# Mutations at an antibody interface with a ferredoxin-thioredoxin reductase domain

The target was a ferredoxin-thioredoxin reductase catalytic domain-containing protein from Methanomicrobiaceae. Its site comprised an arginine-bearing helix, the following loops and nearby helical surfaces. The binder was an antibody Fv.

Target sequence: MTGNNDSENEAEVQEALLAWARDYAASHGWNVNPNEKQLEAVIKGLARNTARFGERYCPCRMRTGDLDKDKEIICPCIFHEAEITNDGYCHCRLFFGSDV

Starting design: VH: QVQLQQPGSELVRPGASVKLSCKASGYDINSNAMHWVKQRPGQGLEWIGNIITKYNLTNYNEKFKRKATLTVDTSSNTAYMELSSLTSEDSAVYFCTVNDVKYWGQGTSVTVSS VL: DVVMTQTPLSLPVSLGDQASISCRSSQSVTDGPDESLLHWYLQKPGQSPKLLIYKESERFSGVPDRFSGSGSGTDFTLKISRVEAEDLGVYFCSQIFHLPITFGGGTKLEIK

Folding the sequences together gives this model.
Amino acid sequence: MTGNNDSENEAEVQEALLAWARDYAASHGWNVNPNEKQLEAVIKGLARNTARFGERYCPCRMRTGDLDKDKEIICPCIFHEAEITNDGYCHCRLFFGSDV
Amino acid sequence: QVQLQQPGSELVRPGASVKLSCKASGYDINSNAMHWVKQRPGQGLEWIGNIITKYNLTNYNEKFKRKATLTVDTSSNTAYMELSSLTSEDSAVYFCTVNDVKYWGQGTSVTVSS
Amino acid sequence: DVVMTQTPLSLPVSLGDQASISCRSSQSVTDGPDESLLHWYLQKPGQSPKLLIYKESERFSGVPDRFSGSGSGTDFTLKISRVEAEDLGVYFCSQIFHLPITFGGGTKLEIK
């Protein structure tokens, strides 16, 4: 493990997050966001939250600062399955249903 | 109740290394980043770095990359910081802090004696 | 690195006075309108910093309501409505949005 600088660590974290997201989506019959710019933005937000807070908090939801409550918004948040079912994609637009 | 236990003081010789401990209770050190902060007498606070055990990540302030090494022993819920090649500039109080820098240990006063 | 500039460096008061401490960041410390990751601490001699305010304006558990935080853009303020003896010490602001985390230089609240 290295701690060289934020740019190098962030890139490695982003790569791991994207790989995880693709595997997770595939295992559920979903897709990651087909818009590459939106996908990159969500992955960057997750990576920054990991480096700042030590957890993959959803970049599009507000943390309360209570660790127990904030577990609900660790990616994939407790809402994502219902959102993908009802809206076709989760709130942060990381995961899209099979029809995308 | 989150508590971070640090030894009160360490007396060390120039050129040696010291390994400072931070034992957490009421808090799982895998659940959030563990940060380390330096405070020299009459001076401000300087962030040394953090360790994120769950994801095998360590982030260092560039000023401390060649000075500090952060590790964790998950079985004892204890974080460690090793300071190497000690000089008088390293004489300071060193704090550990968790949960978005909300809970702080009491600090370890490191004195590098000539 | 984000520079945190605190003013004043020393703030002499009488007990019961209102006190106001300023902190400015050299960059935005949020990526949205909802959350400035700016904290305030009180440190007494020989002790660790104690959190007072997190996320600009949220009082930490057990902190009296005479402490309040506010901000606009990169300018942040800590106010104490009625200073008590237990409030004396050094106050620090800190941003935790950018790495490295950075701290203000401190403001010493002391009796006139």

All structures and binding effects were predicted from modelled interfaces, not measured. Numbering is sequential along each chain. Binder residues are labelled VH or VL, and unlabelled residues belong to the target.

## 1. VL positions 35 and 97

VL was mutated from E to Q at position 35, which grazed R63, and F to Y at 97, which packed against R52 and hydrogen-bonded it through the backbone. Predicted affinity hardly moved, and the starting sequence remained the working design. VL Y97 kept both interactions, while VL Q35 lost only a marginal one.

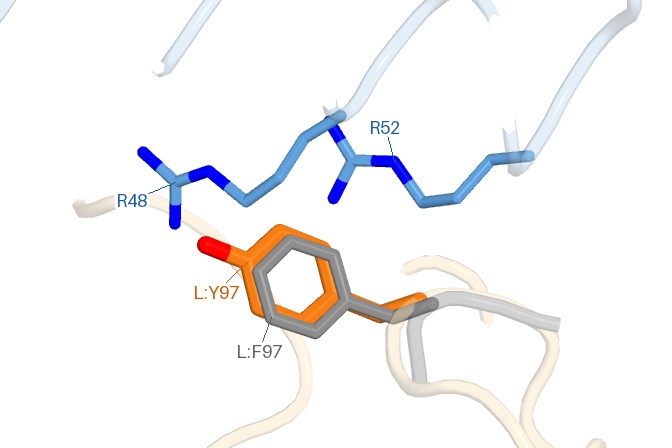
VL F to Y at position 97 beside R48 and R52, with the old side chain gray, the new one orange and target residues blue. The close-ups each come from a single predicted structure, whose polar contacts are dashed; the text goes by what most predictions agree on, which may be fewer bonds.

## 2. VH positions 31 and 32, VL position 101

VH changed from S to R at position 31, which brushed E55 and L67, and N to G at 32, which hydrogen-bonded the F53 backbone. VL changed from I to F at 101, which lacked stable contacts. The mutant was expected to bind more avidly and became the working design.

VL F101 packed against R52, plausibly because aromatic faces suit arginine's flat charged group. This may have outweighed the loss of the VH N32 and VH A33 bonds to F53 and the approach of VH R31 to like-charged K71, although no mutation was isolated.

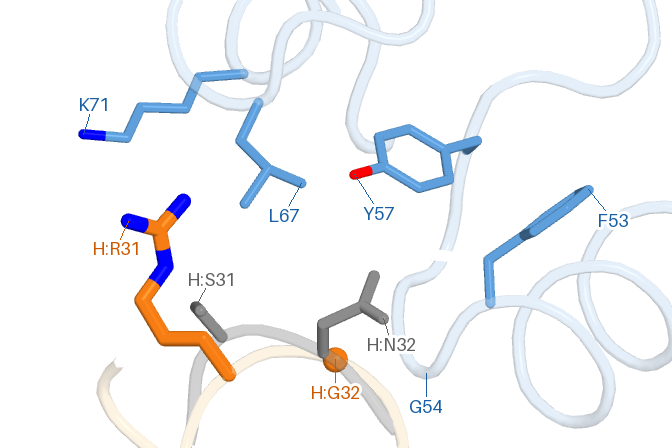
VH S to R at position 31 and N to G at 32, with F53, G54, L67 and K71.

## 3. VH positions 99 and 102

VH changed from N to K at position 99, which lay against L67, and K to H at 102, which hydrogen-bonded the G65 backbone. Computed binding was weaker, and both mutations were dropped. VH K99 still met L67, but the shorter VH H102 only skimmed G65, suggesting that lysine's reach mattered.

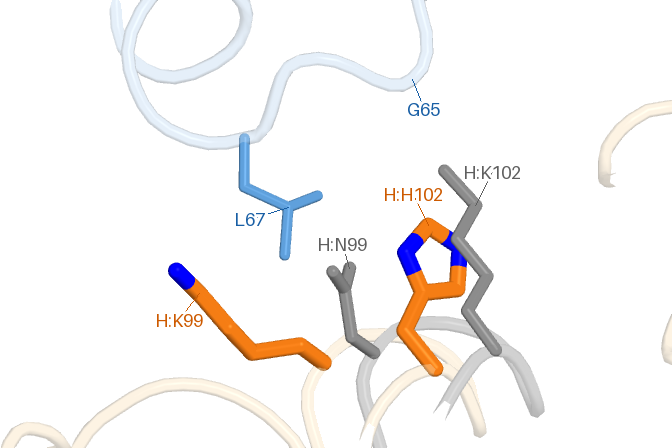
VH N to K at position 99 and K to H at 102, with G65 and L67.

## 4. VH positions 50 and 57

VH changed from N to L at position 50, which hydrogen-bonded the A51 backbone, and L to M at 57, which rested on V13. Predicted affinity fell sharply, so neither was kept. No reliable binding arrangement emerged. A leucine side chain cannot hydrogen-bond, offering one possible explanation.

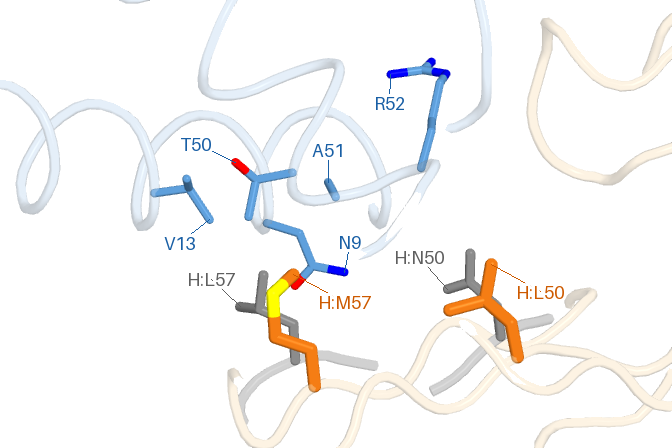
VH N to L at position 50 and L to M at 57, with V13 and A51.

## 5. VH positions 27, 32 and 100

VH changed from Y to R at position 27, G to N at 32 and D to Q at 100. VH Y27 had packed on L67, VH G32 had skirted F53 through E55, and VH D100 had touched F53 while salt-bridging R63. The mutant was expected to bind far less avidly and was discarded.

VH R27 paired with D68, but the restored VH N32 did not recover its hydrogen bond. Neutral VH Q100 kept F53 and lost the R63 bridge, a likely cost.

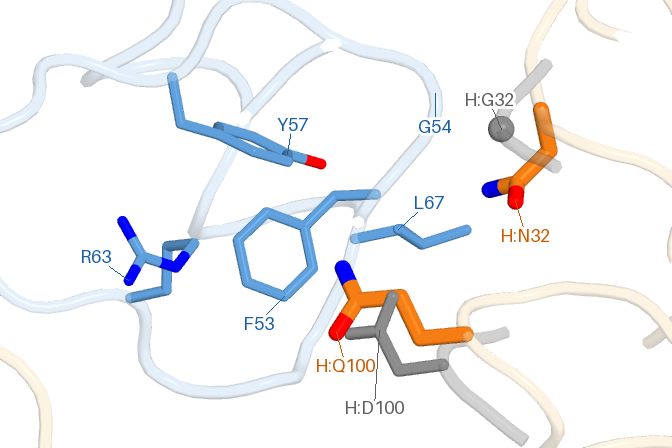
VH G to N at position 32 and D to Q at 100, with F53, R63 and L67.

## 6. VH positions 55 and 57

VH changed from Y to F at position 55, which covered T50 and R56 and hydrogen-bonded E55, and L to F at 57, beside V13. Computed binding was much weaker, and the working design stood. VH F55 retained the packing without the hydrogen bond, while VH F57 met N9 and V13. The missing hydroxyl or the added bulk could have been responsible.

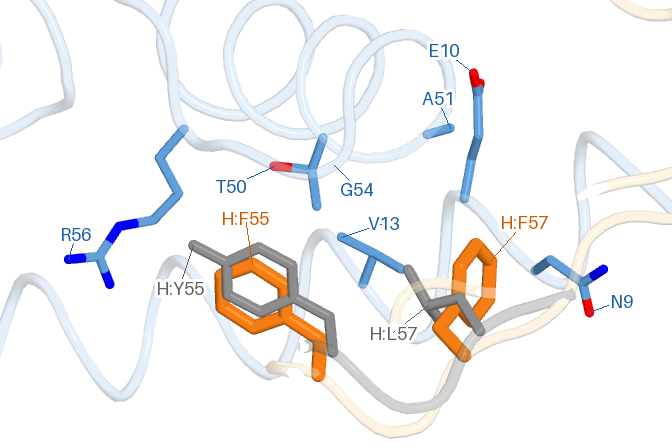
VH Y to F at position 55 and L to F at 57, with N9, V13, T50 and R56.

## 7. VH position 100, VL positions 31 and 99

VH changed from D to W at position 100, the partner of F53 and R63. VL changed from D to S at 31, which salt-bridged R52, and L to Y at 99, which touched A51. Predicted affinity dropped steeply, and none was retained.

VH W100 spread over F53, R63 and G65, and VL Y99 hydrogen-bonded the A51 backbone. These gains apparently could not offset losing both salt bridges, the VH N50 hydrogen bond and the VL F101 packing.

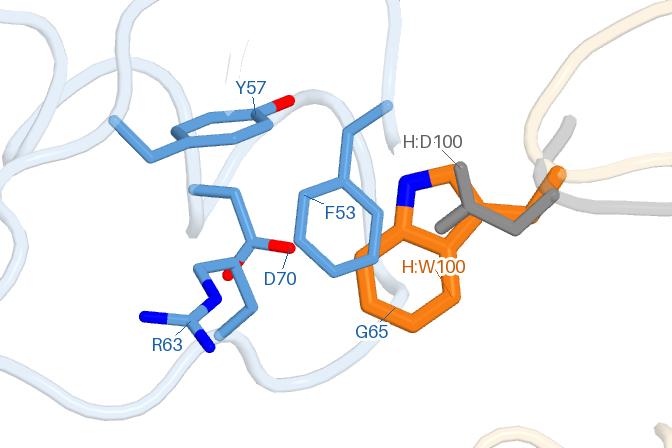
VH D to W at position 100, with F53, R63 and G65.

## 8. VH position 52, VL position 35

VH changed from I to V at position 52, which contacted A51 and G54. VL changed from E to Q at 35, which by then salt-bridged R63. The mutant was expected to bind much like the working design, which stayed in place.

VH V52 kept only G54, but VH L57 reached A51 and N9, perhaps compensating. The lost VL bridge seemed dispensable, possibly because VH D100 also paired with R63.

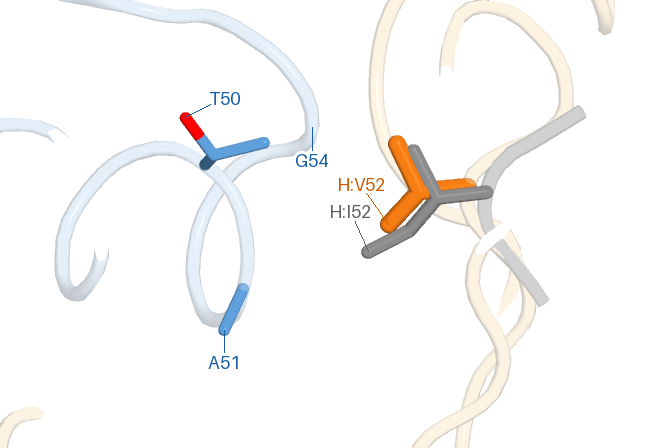
VH I to V at position 52, with T50, A51 and G54.

## 9. VH position 100, VL position 97

VH changed from D to L at position 100, which engaged F53 and R63, and VL from F to L at 97, which engaged R52. Computed binding was far weaker, and both were set aside. The complex could not be modelled with confidence. Removing a charge and a ring may have deprived two arginines of suitable partners.

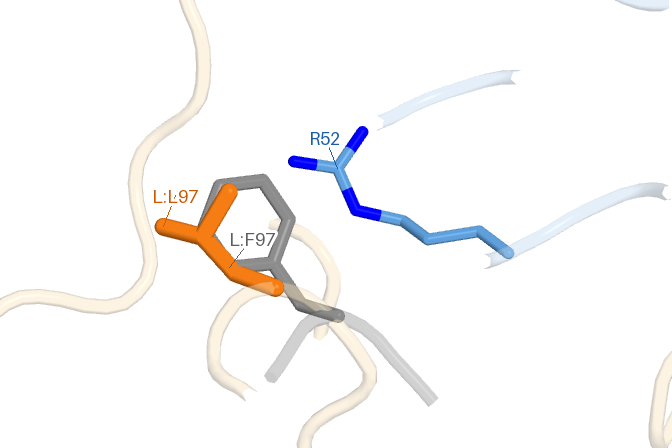
VL F to L at position 97, with R52.

## 10. VH position 33, VL position 101

VH changed from A to I at position 33, which lightly touched R52 through G54, and VL from F to Y at 101, which lay against R52. Predicted affinity declined greatly, and neither was adopted. With no dependable complex to inspect, crowding by either larger side chain remained a conjecture.

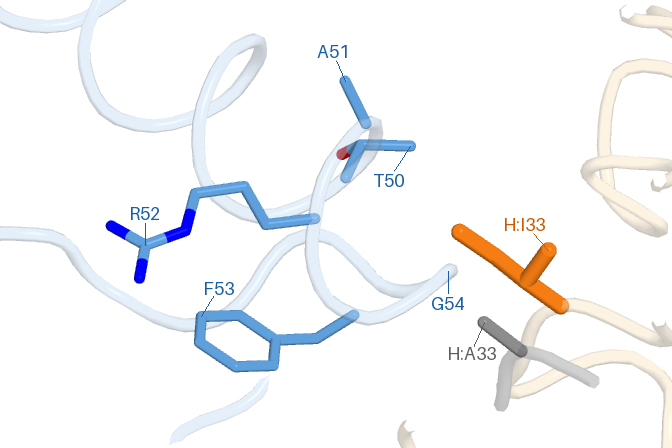
VH A to I at position 33, with R52, F53 and G54.

## 11. VL positions 97 and 98

VL changed from F to Y at position 97, the neighbour of R52, and H to D at 98, which had no persistent contact. The mutant was expected to bind more avidly and became the working design.

VL D98 salt-bridged R48. VL Y97 packed against R48, and its backbone hydrogen-bonded both R48 and R52. Because the tyrosine had appeared neutral in design 1, the new charge pair was the likelier cause, though the two mutations may have cooperated.

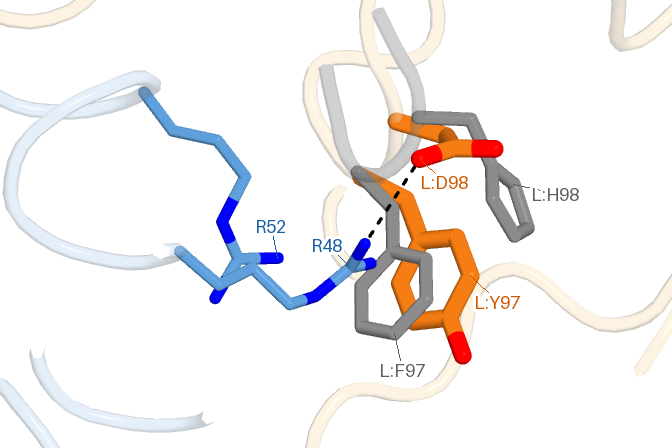
VL F to Y at position 97 and H to D at 98, with R48 and R52.

## 12. VH position 57, VL position 101

VH changed from L to V at position 57, which met V13, and VL from F to E at 101, which met R52. Computed binding was much weaker, and both were rejected. VH V57 only grazed N9 and V13, and VL E101 formed no salt bridge with R52. Lost packing at either position probably contributed.

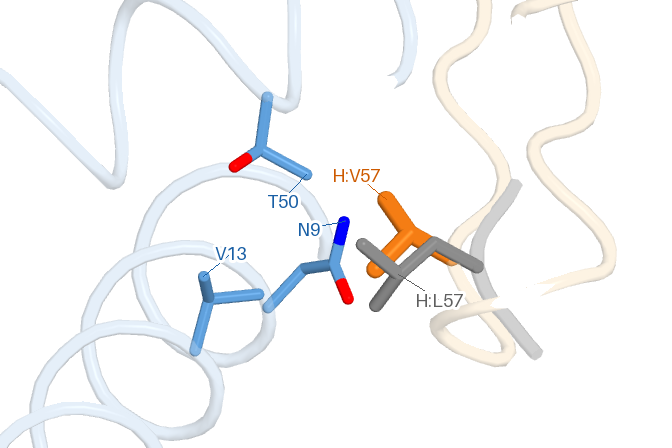
VH L to V at position 57, with N9, V13 and T50.

## 13. VH positions 55 and 100, VL position 31

VH changed from Y to W at position 55, over T50 and R56, and D to G at 100, beside F53 and R63. VL changed from D to L at 31, the salt-bridge partner of R52. Predicted affinity fell substantially, leaving the working design unchanged.

VH W55 preserved the packing and VL L31 still touched R52, but VH G100 held no stable contact. As in design 7, removing two salt bridges was the likely cost.

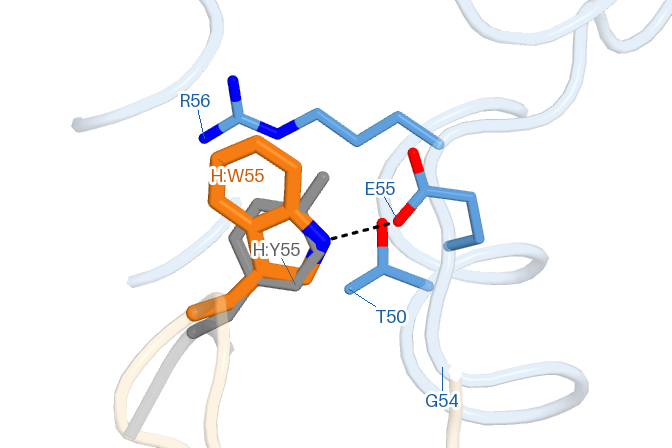
VH Y to W at position 55, with T50, E55 and R56.

## 14. VH position 100, VL position 37

VH changed from D to E at position 100, which contacted F53 and R63, and VL from L to R at 37, which packed on F53. The mutant was expected to bind less avidly and was not pursued.

Both still touched F53, but VH E100 missed the R63 bridge despite its charge. VL R37 sat near R52 and R63, where repulsion was plausible. A new bridge from VL D31 to R48 apparently did not compensate.

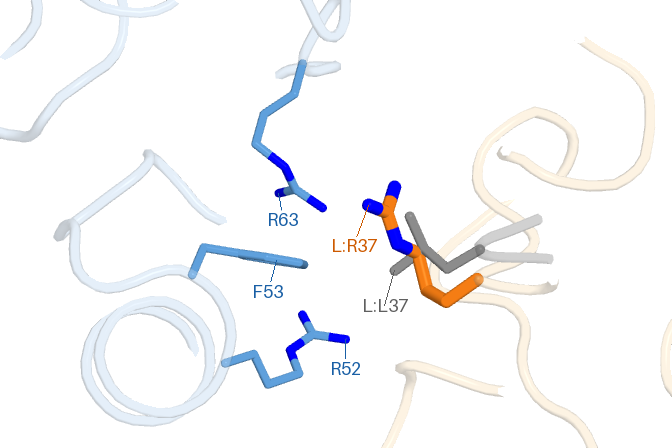
VL L to R at position 37, with R52, F53 and R63.

## 15. VH position 55, VL position 98

VH changed from Y to T at position 55, which covered T50 and R56, and VL from D to I at 98, which paired with R48. Computed binding was far weaker, and neither was carried forward. Both replacements lacked stable contacts, and VH L57 left V13. Lost aromatic packing and the lost charge pair may each have contributed.

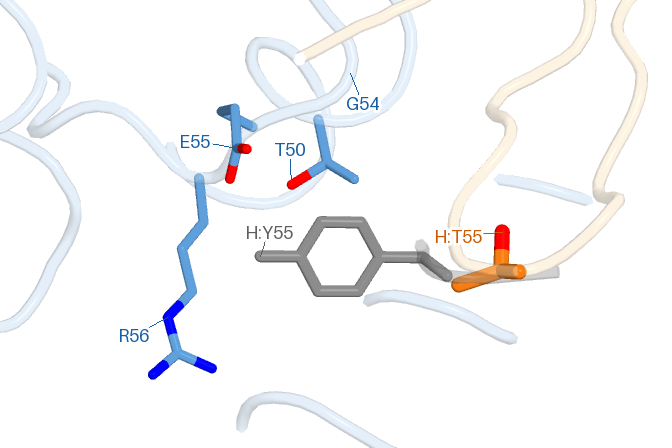
VH Y to T at position 55, with T50, E55 and R56.

## 16. VH positions 50 and 99

VH changed from N to L at position 50, bonded to the A51 backbone, and N to M at 99, against L67. Predicted affinity dropped sharply, and both were discarded. As in design 4, no credible binding mode was found, implicating the shared VH L50 without isolating it.

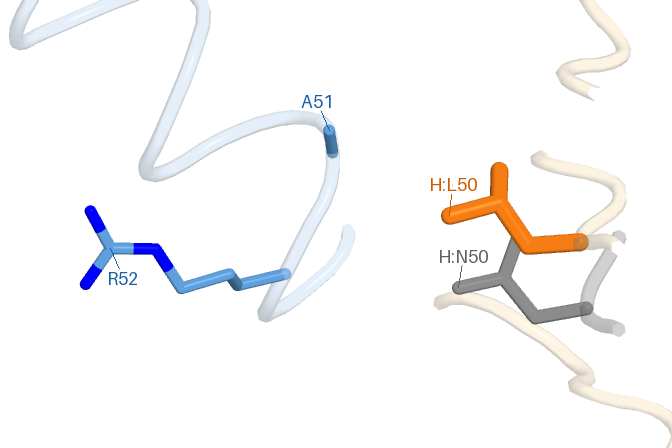
VH N to L at position 50, with A51 and R52.

## Final design and target preferences

Design 11 was the best overall, with far stronger predicted binding than the start and a moderately confident interface. It carried VH R31 and VH G32, together with VL Y97, VL D98 and VL F101.

Final design: VH: QVQLQQPGSELVRPGASVKLSCKASGYDINRGAMHWVKQRPGQGLEWIGNIITKYNLTNYNEKFKRKATLTVDTSSNTAYMELSSLTSEDSAVYFCTVNDVKYWGQGTSVTVSS VL: DVVMTQTPLSLPVSLGDQASISCRSSQSVTDGPDESLLHWYLQKPGQSPKLLIYKESERFSGVPDRFSGSGSGTDFTLKISRVEAEDLGVYFCSQIYDLPFTFGGGTKLEIK

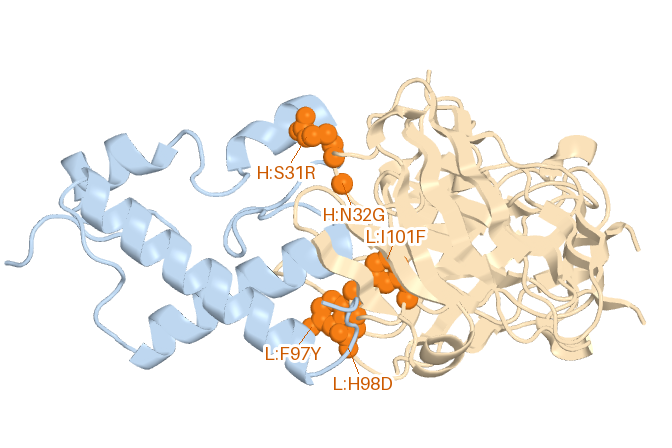
The whole final complex, with the target pale blue, the binder pale orange and side chains differing from the start as orange spheres.

The predictions favored aspartates facing the target's arginines: VL D98 at R48, VL D31 at R52 and VH D100 at R63. Aromatic rings suited the same surface, with VL Y97 on R48, VL F101 on R52 and VH Y55 on T50 and R56. They also favored hydrogen-bond donors for the target backbone, VH N50 at A51 and VH K102 at G65, and leucines for hydrophobic contacts, VH L57 at V13 and VL L37 at F53.

Since mutations always came in groups, these assignments remained inferences. The predictions argued against replacing VH D100, even with glutamate, introducing leucine at VH 50, reshaping VH 55 or VH 57, and placing positive charge beside R52 and R63.